Researcher: The target is a DUF3850 domain-containing protein from Lachnospiraceae.

Target sequence: MNIDKVMEDIKNGTIEHDLKILPEYFDDVQSGRKKFELRKNDRNYQPGDIFVLREWNGNYTGRFYIGSIGYVLEGCIEHGLIPGYCIFCW

Starting nanobody, numbered sequentially along the chain: EVQLVESGGGLVQAGGSLGLSCSASGLILGTLTDGWYRQAPGKQREFVARILSDGSTKYADTVKGRFTISRDNAKNTVYLQMNSLKPEDTAVYYCSSLERGVGIYWGQGTLVTVSS

The predicted pose of the binder on its target:
């Protein structure tokens, strides 16, 4: 139901990042315990971008979490984070 | 129950200015991202501007330097000041607001026509 509007917003570019998330981490995000994502920065994540995390366990389950990026930490050796990776939070 | 209501659209000559506003009810602006999009006839809706909870802003390249987004939290209202308008800016302008974990709300739109 709401997923249909989300899919439309992905298609028209309103949601910049459509990302898979495993069920375990989805529960952490939905509860508010997890407020960040560690990702390969192959999508040019920027503050203000709208993202959706779609729960996926080999198939999309229909659950999703939508938010906007507040801050992006680019990977570097000083952070112990492989260059080309980033952490973004909301 | 949630409503976003745009106002301020109209006809303006190229080079002119126009201010849009968007009042929200049933939703508090400024918690995540509020923004403006536009849709010209026969085209897809496109991003214009966003304002984040910390007040920082993002603009489409086509409007940078001409448009300014702002928000008045006390009035629960987001604004778009459009200067140096061009015929290419003609579109229906939509206010949007993101509610974390729920989705994106859209206003009904307000028409801006820029004549040459």
């Amino acid at each position: 139901m709401n997923i249909d509007k989300v899919m439309e917003d992905i298609k028209n570019g309103t949601i910049e990042h459509d990302l898979k998330i495993l069920p375990e981490y989805f529960d952490d995000v939905q509860s508010g315990r997890k407020k960040f994502e560690l990702r390969k920065n192959d999508r040019n994540y920027q503050p203000g971008d709208i993202f959706v995390l779609r729960e996926w366990n080999g198939n999309y389950t229909g659950r999703f979490y939508i938010g906007s990026i507040g801050y992006v930490l680019e990977g570097c050796i000083e952070h112990g984070l492989i260059p080309g990776y980033c952490i973004f939070c909301w | 129950e949630v409503q976003l209501v745009e106002s301020g659209g109209g006809l303006v000559q190229a080079g002119g200015s126009l201010g849009l506003s968007c009042s929200a009810s049933g939703l508090i602006l400024g918690t995540l991202t509020d923004g403006w999009y536009r849709q010209a006839p026969g085209k897809q809706r496109e991003f214009v501007a966003r304002i984040l909870s910390d007040g920082s802003t993002k603009y489409a390249d086509t409007v940078k330097g001409r448009f300014t987004i702002s928000r008045d939290n006390a009035k629960n209202t987001v604004y778009l000041q459009m200067n140096s308008l061009k015929p290419e800016d003609t579109a229906v302008y939509y206010c949007s607001s993101l509610e974390r974990g729920v989705g994106i709300y859209w206003g009904q739109g307000t028409l801006v026509t820029v004549s040459s």

Modeller: All structures and binding changes here are computed, not measured.

Researcher: The first trial is S56T in the binder's CDR2, where the serine has no lasting contact with the target. Does it push predicted affinity up or down?

Modeller: Neither, it seems. Threonine adds a methyl group but finds no partner either, so the starting design remains the template.

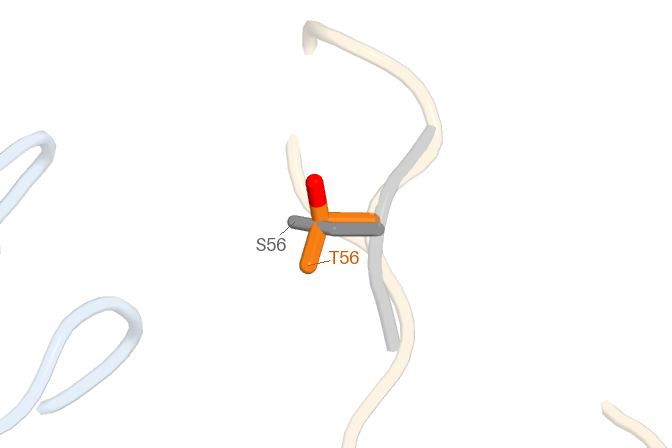
S56T, with no target residue near enough to draw; close-ups show old side chains in gray, new ones in orange and target residues in blue. Each close-up shows one of several predicted models, with close polar atoms joined by dashes; only those that persist from model to model count as bonds in the text.

Researcher: In CDR1, T33 hydrogen-bonds to target S68, while G101 in CDR3 makes a backbone hydrogen bond with target I66. Is predicted binding preserved, improved or reduced following T33N+G101R?

Modeller: Preserved. N33 keeps the bond to target S68, adds one to the G48 backbone and touches I50. However, the bond at 101 goes, and binder I104 leaves target I50 and I66. Gains and losses may cancel, and the template stays.

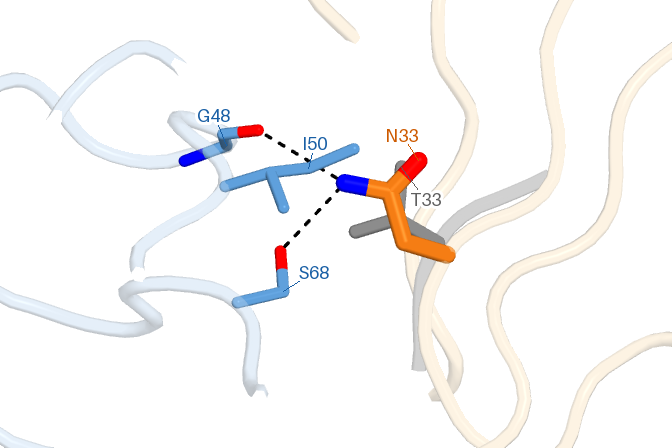
T33N with target G48, I50 and S68.

Researcher: Is it true that G101R alone, replacing that backbone-bonded glycine, would leave modelled binding unaffected?

Modeller: Yes, essentially, so it is not adopted. The arginine lies against target M1 and Q30, binder I104 shifts to target T14, and binder R100 hydrogen-bonds to target Y65. These contacts probably offset those lost at target I50 and I66.

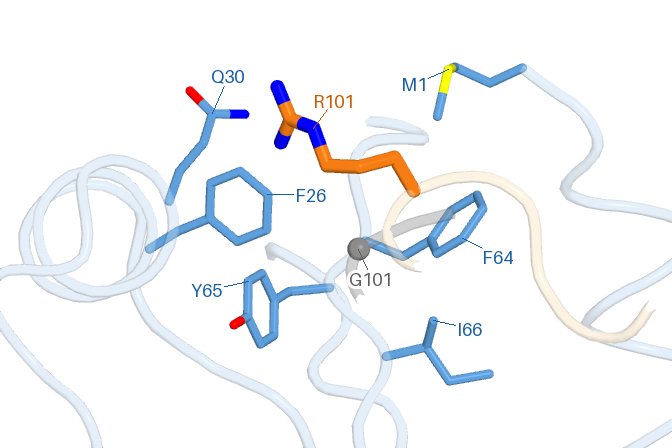
G101R with target M1, F26, Q30, F64, Y65 and I66.

Researcher: R50 in CDR2 forms a salt bridge with target E16, hydrogen-bonds to the T14 and G48 backbones and rests against I50. Is R50F likely to harm predicted binding?

Modeller: Yes, severely, and no reliable binding arrangement emerges. A phenyl ring offers neither positive charge nor hydrogen-bond donors, which this polar patch appears to need. R50 stays.

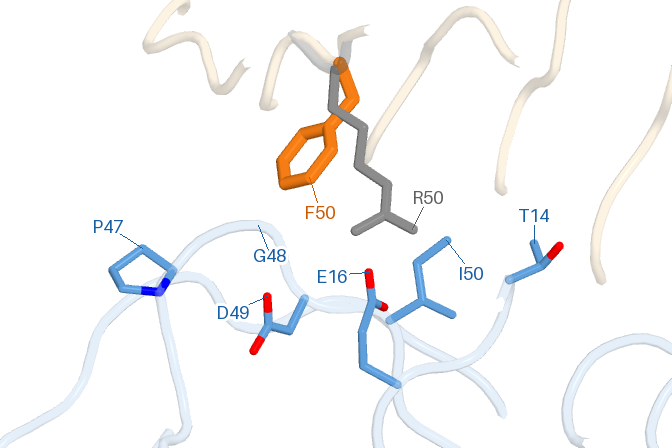
R50F laid onto the earlier pose, with target T14, E16, P47, G48, D49 and I50.

Researcher: V102 in CDR3 only grazes target F64 and I66, and S56 has no partner. Would S56T+V102K disrupt modelled binding?

Modeller: No, it enhances it, and the pair becomes the template. K102 just brushes target M1 and I66, while binder T33 settles against target S68 and binder R100 against W90. S56T alone was neutral, which points toward V102K, though the lysine's faint contacts do not explain the gain.

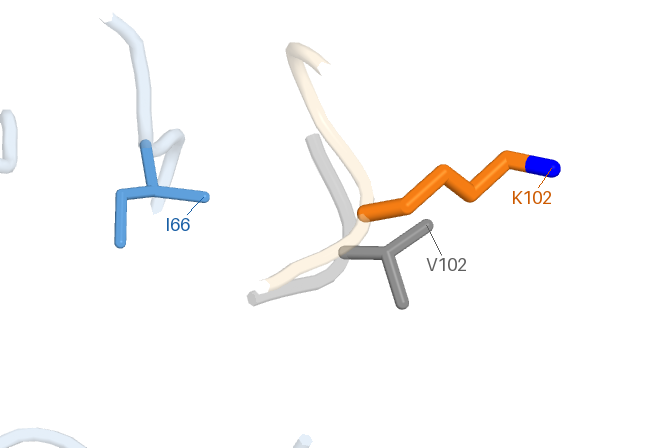
V102K with target I66.

Researcher: R50Y+G101A changes the binder's arginine that pairs with target E16 and its glycine bonded to I66. Do you expect affinity to go up or down?

Modeller: Far down, with no trustworthy pose, so both are dropped. Tyrosine can donate a hydrogen bond but cannot form the salt bridge. That fits the R50F result, although the alanine's share is unknown.

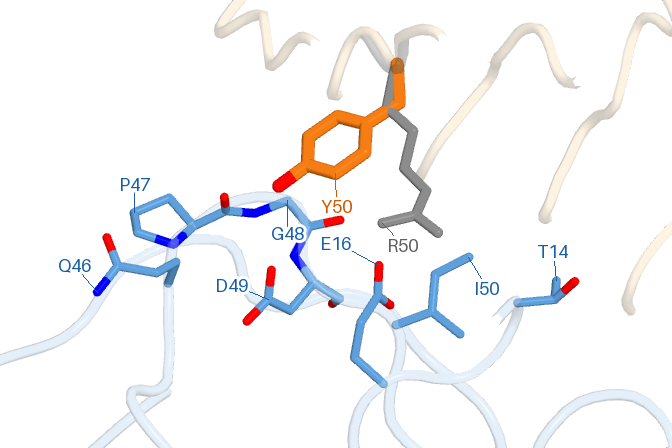
R50Y laid onto the earlier pose, with target residues including T14, E16, G48 and I50.

Researcher: I104 in CDR3 sits against target I50 and I66, beside the backbone bond from binder G101. How does predicted binding fare with G101E+I104V?

Modeller: It is greatly reduced, and the template stands. E101 loses the bond and only skims target M1, Q30 and F64, while V104 touches T14 instead of the isoleucines. G101R survived similar losses, so the negative charge or the shorter valine may matter, but they cannot be separated here.

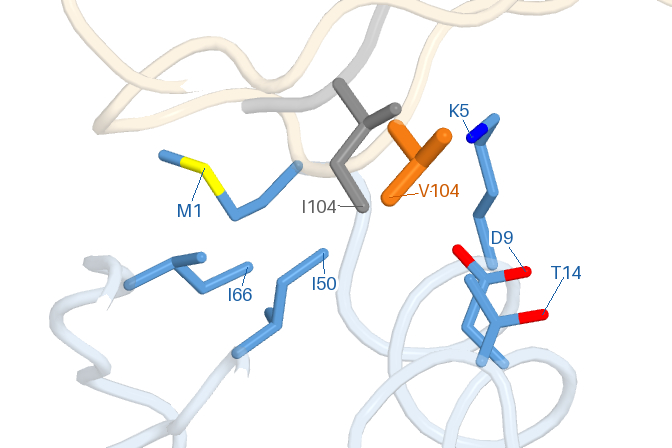
I104V with target M1, K5, D9, T14, I50 and I66.

Researcher: L52 in CDR2 leans on target G48. Would L52R leave predicted binding unaffected?

Modeller: No, it would drop, so leucine stays. The arginine reaches a target strand, bonding to the S68 backbone and lying along I69 and G70. But binder T33 loses its hydrogen bond to target S68, and binder R50 its bond to T14. The new contacts may not repay that disturbance.

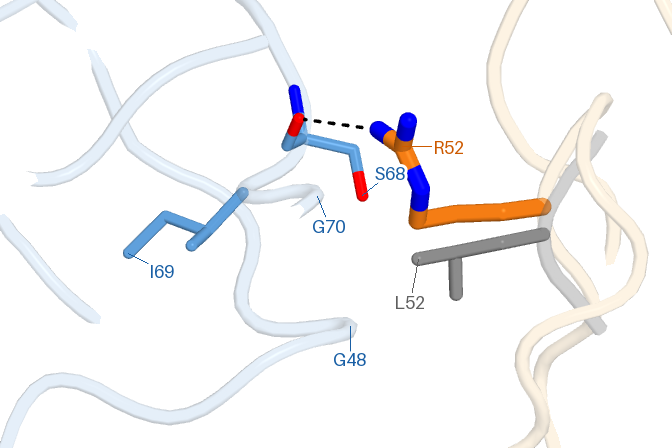
L52R with target G48, S68, I69 and G70.

Researcher: R100 in CDR3 rests against target Y65 and W90. Is R100P likely to be harmful in the prediction?

Modeller: No, likely beneficial, and it joins the template. Proline makes only glancing contact with target Y65 and I66, so direct contacts do not account for the gain. Its ring restricts the backbone and might steady the loop beside binder G101.

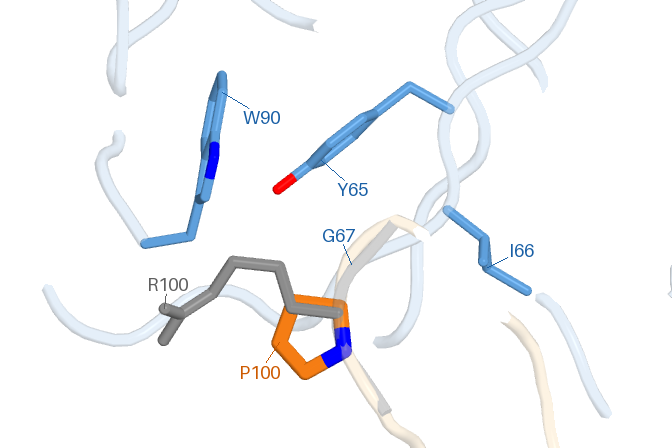
R100P with target Y65, I66, G67 and W90.

Researcher: With P100 in place, binder L52 still touches target G48. Would L52R disrupt modelled binding on this template?

Modeller: Yes, badly, and it is set aside. R52 again reaches target S68, I69 and G70, and the same hydrogen bonds from binder T33 and R50 disappear. Framework R45 also loses a salt bridge with target D9, which may explain the steeper fall.

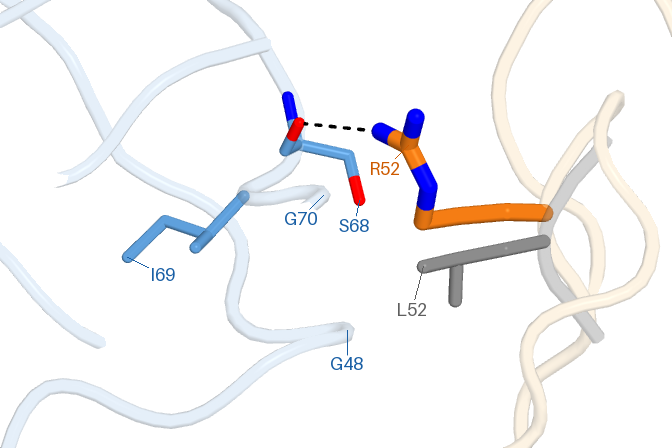
L52R with target G48, S68, I69 and G70.

Researcher: D34 in CDR1 makes no persistent target contact. Which way does D34N move predicted affinity?

Modeller: Neither way, so the template is unchanged. N34 has no target partner either, and only some packing around binder L52 and I104 shifts. The charge here seems to matter little.

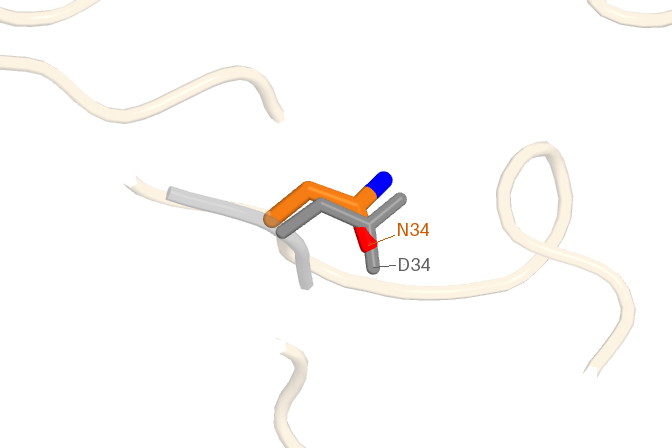
D34N, with no target residue near enough to draw.

Researcher: L52Y puts an aromatic ring where the binder's leucine meets target G48. Is predicted binding preserved, improved or reduced?

Modeller: Sharply reduced, so it is not kept. Tyrosine stays against target G48 and bonds to its backbone, but binder R50 loses its bond to target T14, and binder K58 a salt bridge with E16. The ring may unsettle these charged neighbours.

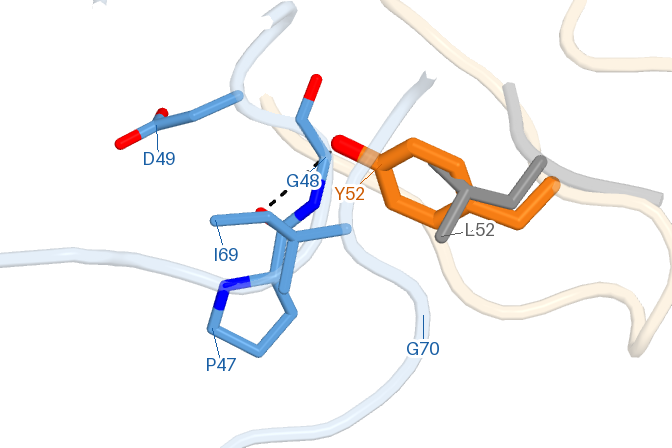
L52Y with target P47, G48, D49, I69 and G70.

Researcher: Binder R50 pairs with target E16, and binder P100 lightly touches Y65 and I66. Is it true that R50D+P100S would leave modelled binding unaffected?

Modeller: No, it would fall steeply, with no dependable pose, and both are discarded. Aspartate would put a negative charge near target E16 and D49, where repulsion is plausible. Losing the proline may add to the cost.

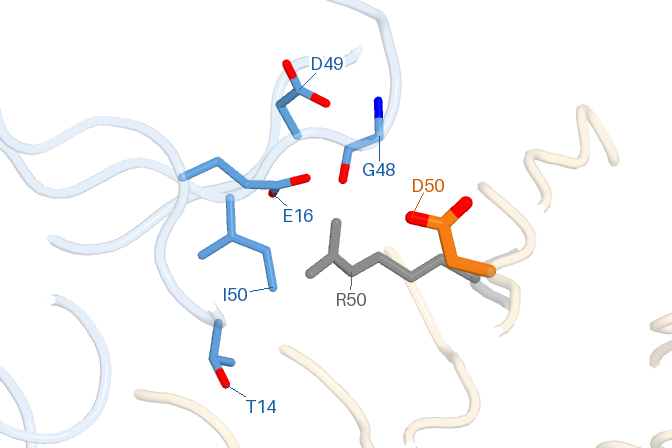
R50D with target T14, E16, G48, D49 and I50.

Researcher: K58 in CDR2 forms salt bridges with target E16 and D49 and touches G48. Is K58H likely to hurt predicted binding?

Modeller: Yes, considerably, so lysine stays. Histidine bonds to the target P47 backbone and contacts P47 and G48, but both salt bridges vanish. Shorter and mostly uncharged, it is probably a poor match for the two acidic residues.

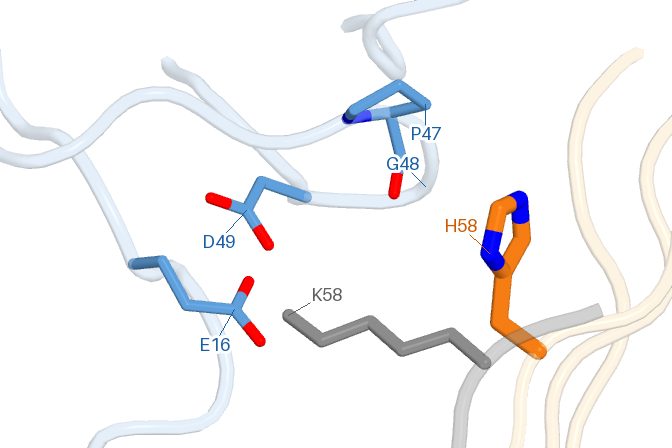
K58H with target E16, P47, G48 and D49.

Researcher: L98 in CDR3 covers target I50, I66 and G67, and binder G101 bonds to I66. Would L98M+G101W disrupt binding in the model?

Modeller: Yes, it weakens, and neither is retained. W101 spreads across target F26, V29, Q30, F64 and Y65, and binder P100 takes over the backbone bond to I66. Yet M98 loses target G67, and the salt bridges from binder R45 to D9 and binder K58 to E16 break. The added hydrophobic contact apparently does not compensate.

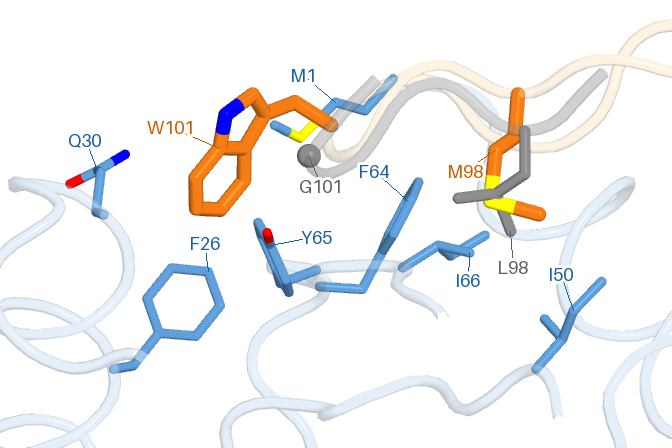
L98M+G101W with target residues including F26, Q30, I50, F64, Y65 and I66.

Researcher: G30 in CDR1 has no regular target partner, and binder L52 leans on target G48. Does G30S+L52R push predicted affinity up or down?

Modeller: Up, and the pair becomes the template. R52 bonds to both the backbone and side chain of target S68 and lies along I69 and G70. This time binder T33 keeps its bond to S68, and binder T56 gains contact with target P47. L52R alone did badly on the same template, so S30 matters despite having no steady contact, perhaps by shaping CDR1 to accommodate the arginine. How G30S would fare alone is unknown.

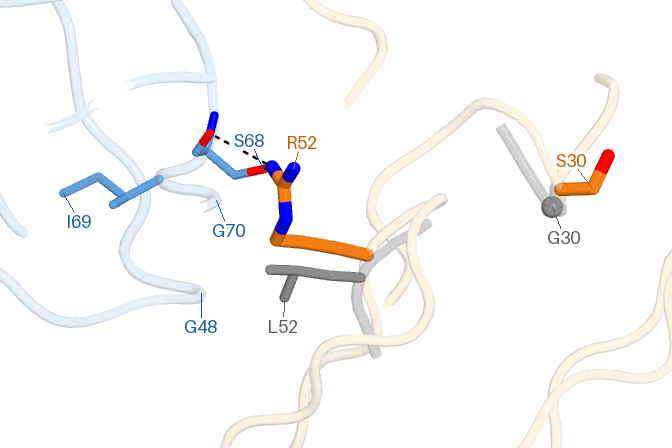
G30S+L52R with target G48, S68, I69 and G70.

Researcher: Binder K58 bridges target E16 and D49, while binder L98 covers I50, I66 and G67. What happens to predicted binding following K58R+L98N?

Modeller: It is much reduced and the binder sits differently, so the template holds. R58 keeps target E16 and touches G13 but loses D49. N98 bonds to the target G48 backbone instead of covering the isoleucines. A polar amide probably suits that hydrophobic patch poorly, though either mutation could be responsible.

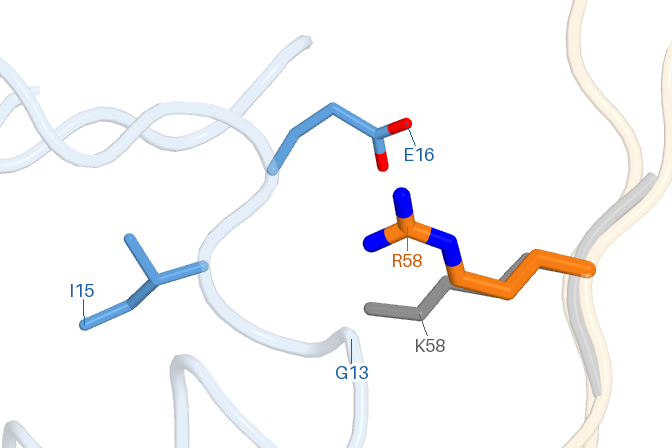
K58R, with the old binder laid onto the new pose, beside target G13, I15 and E16.

Researcher: Binder T33 bonds to and rests against target S68, and binder R50 engages E16, G48 and I50. Would T33S+R50Q leave predicted binding unaffected?

Modeller: No, it would drop, and both are left out. Q50 keeps the bond to target G48 but loses E16 and I50. S33 hardly reaches target S68, and binder R52 loses its bonds there too. Both the missing charge and the loosened hold on S68 may contribute.

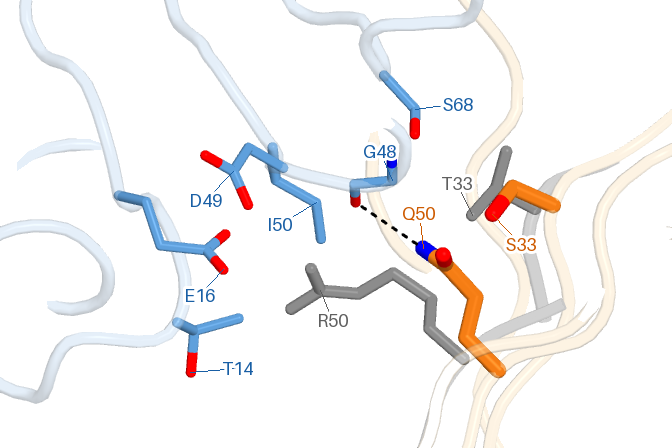
T33S+R50Q with target T14, E16, G48, D49, I50 and S68.

Researcher: Binder T56 now touches target P47, and binder I104 contacts M1 and I66. Is T56Q+I104V likely to harm modelled binding?

Modeller: Yes, greatly, so it is not adopted. Q56 trades target P47 for backbone bonds to G48 and G70, V104 loses I66, and binder K58 loses its bridge to E16. Both variants containing I104V fare very poorly, which casts suspicion on valine without isolating it.

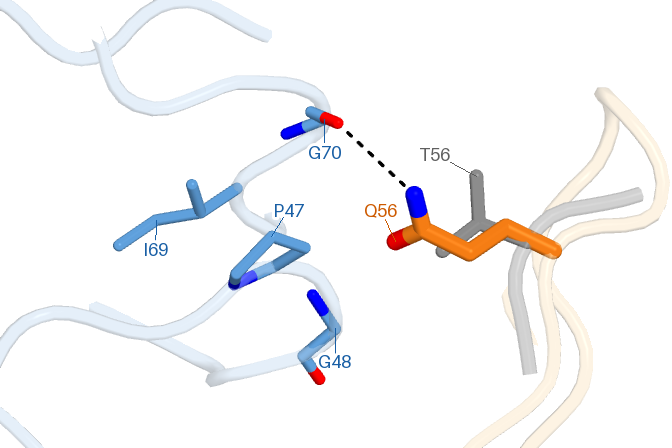
T56Q with target P47, G48, I69 and G70.

Researcher: Which design is best overall?

Modeller: The template carrying G30S+L52R+S56T+R100P+V102K. It is predicted to bind far better than the start, with a confidently modelled interface.

Final sequence: EVQLVESGGGLVQAGGSLGLSCSASGLILSTLTDGWYRQAPGKQREFVARIRSDGTTKYADTVKGRFTISRDNAKNTVYLQMNSLKPEDTAVYYCSSLEPGKGIYWGQGTLVTVSS

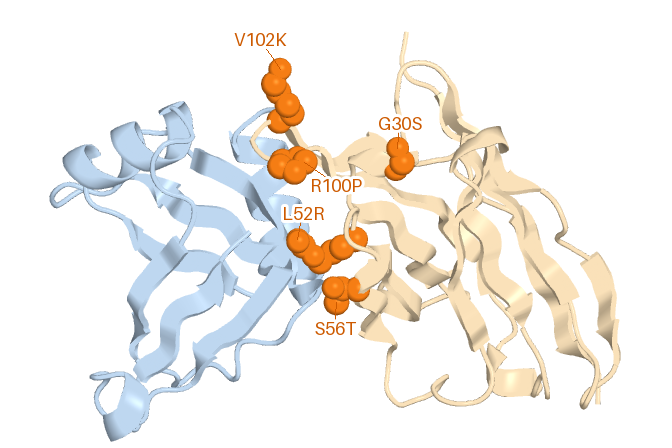
The final complex, with the target pale blue, the binder pale orange and the side chains that differ from the start as orange spheres.

Researcher: What does this target want from a binder?

Modeller: The predictions favor long, positive side chains facing its acidic residues: binder R50 at target E16, and binder K58 at E16 and D49. On the framework, R45 pairs with target D9, despite lying near the like-charged K5, while Y37 and W106 rest against target T14.

They also favor aliphatic side chains over target I50 and I66, supplied by binder L98 and I104, with G101 bonding to the I66 backbone, although arginine is tolerated at 101. Target S68 suits hydrogen-bonding partners, namely binder T33 and R52, but that arginine helps only alongside S30. Binder P100 and probably K102 help with little direct contact.

The predictions argue against aromatic or acidic residues at binder position 50, histidine at 58 and tyrosine at 52. Less certainly, because other mutations accompanied them, they disfavor asparagine at 98 and valine at 104. Above all, they warn against gaining new contacts at the expense of the existing salt bridges.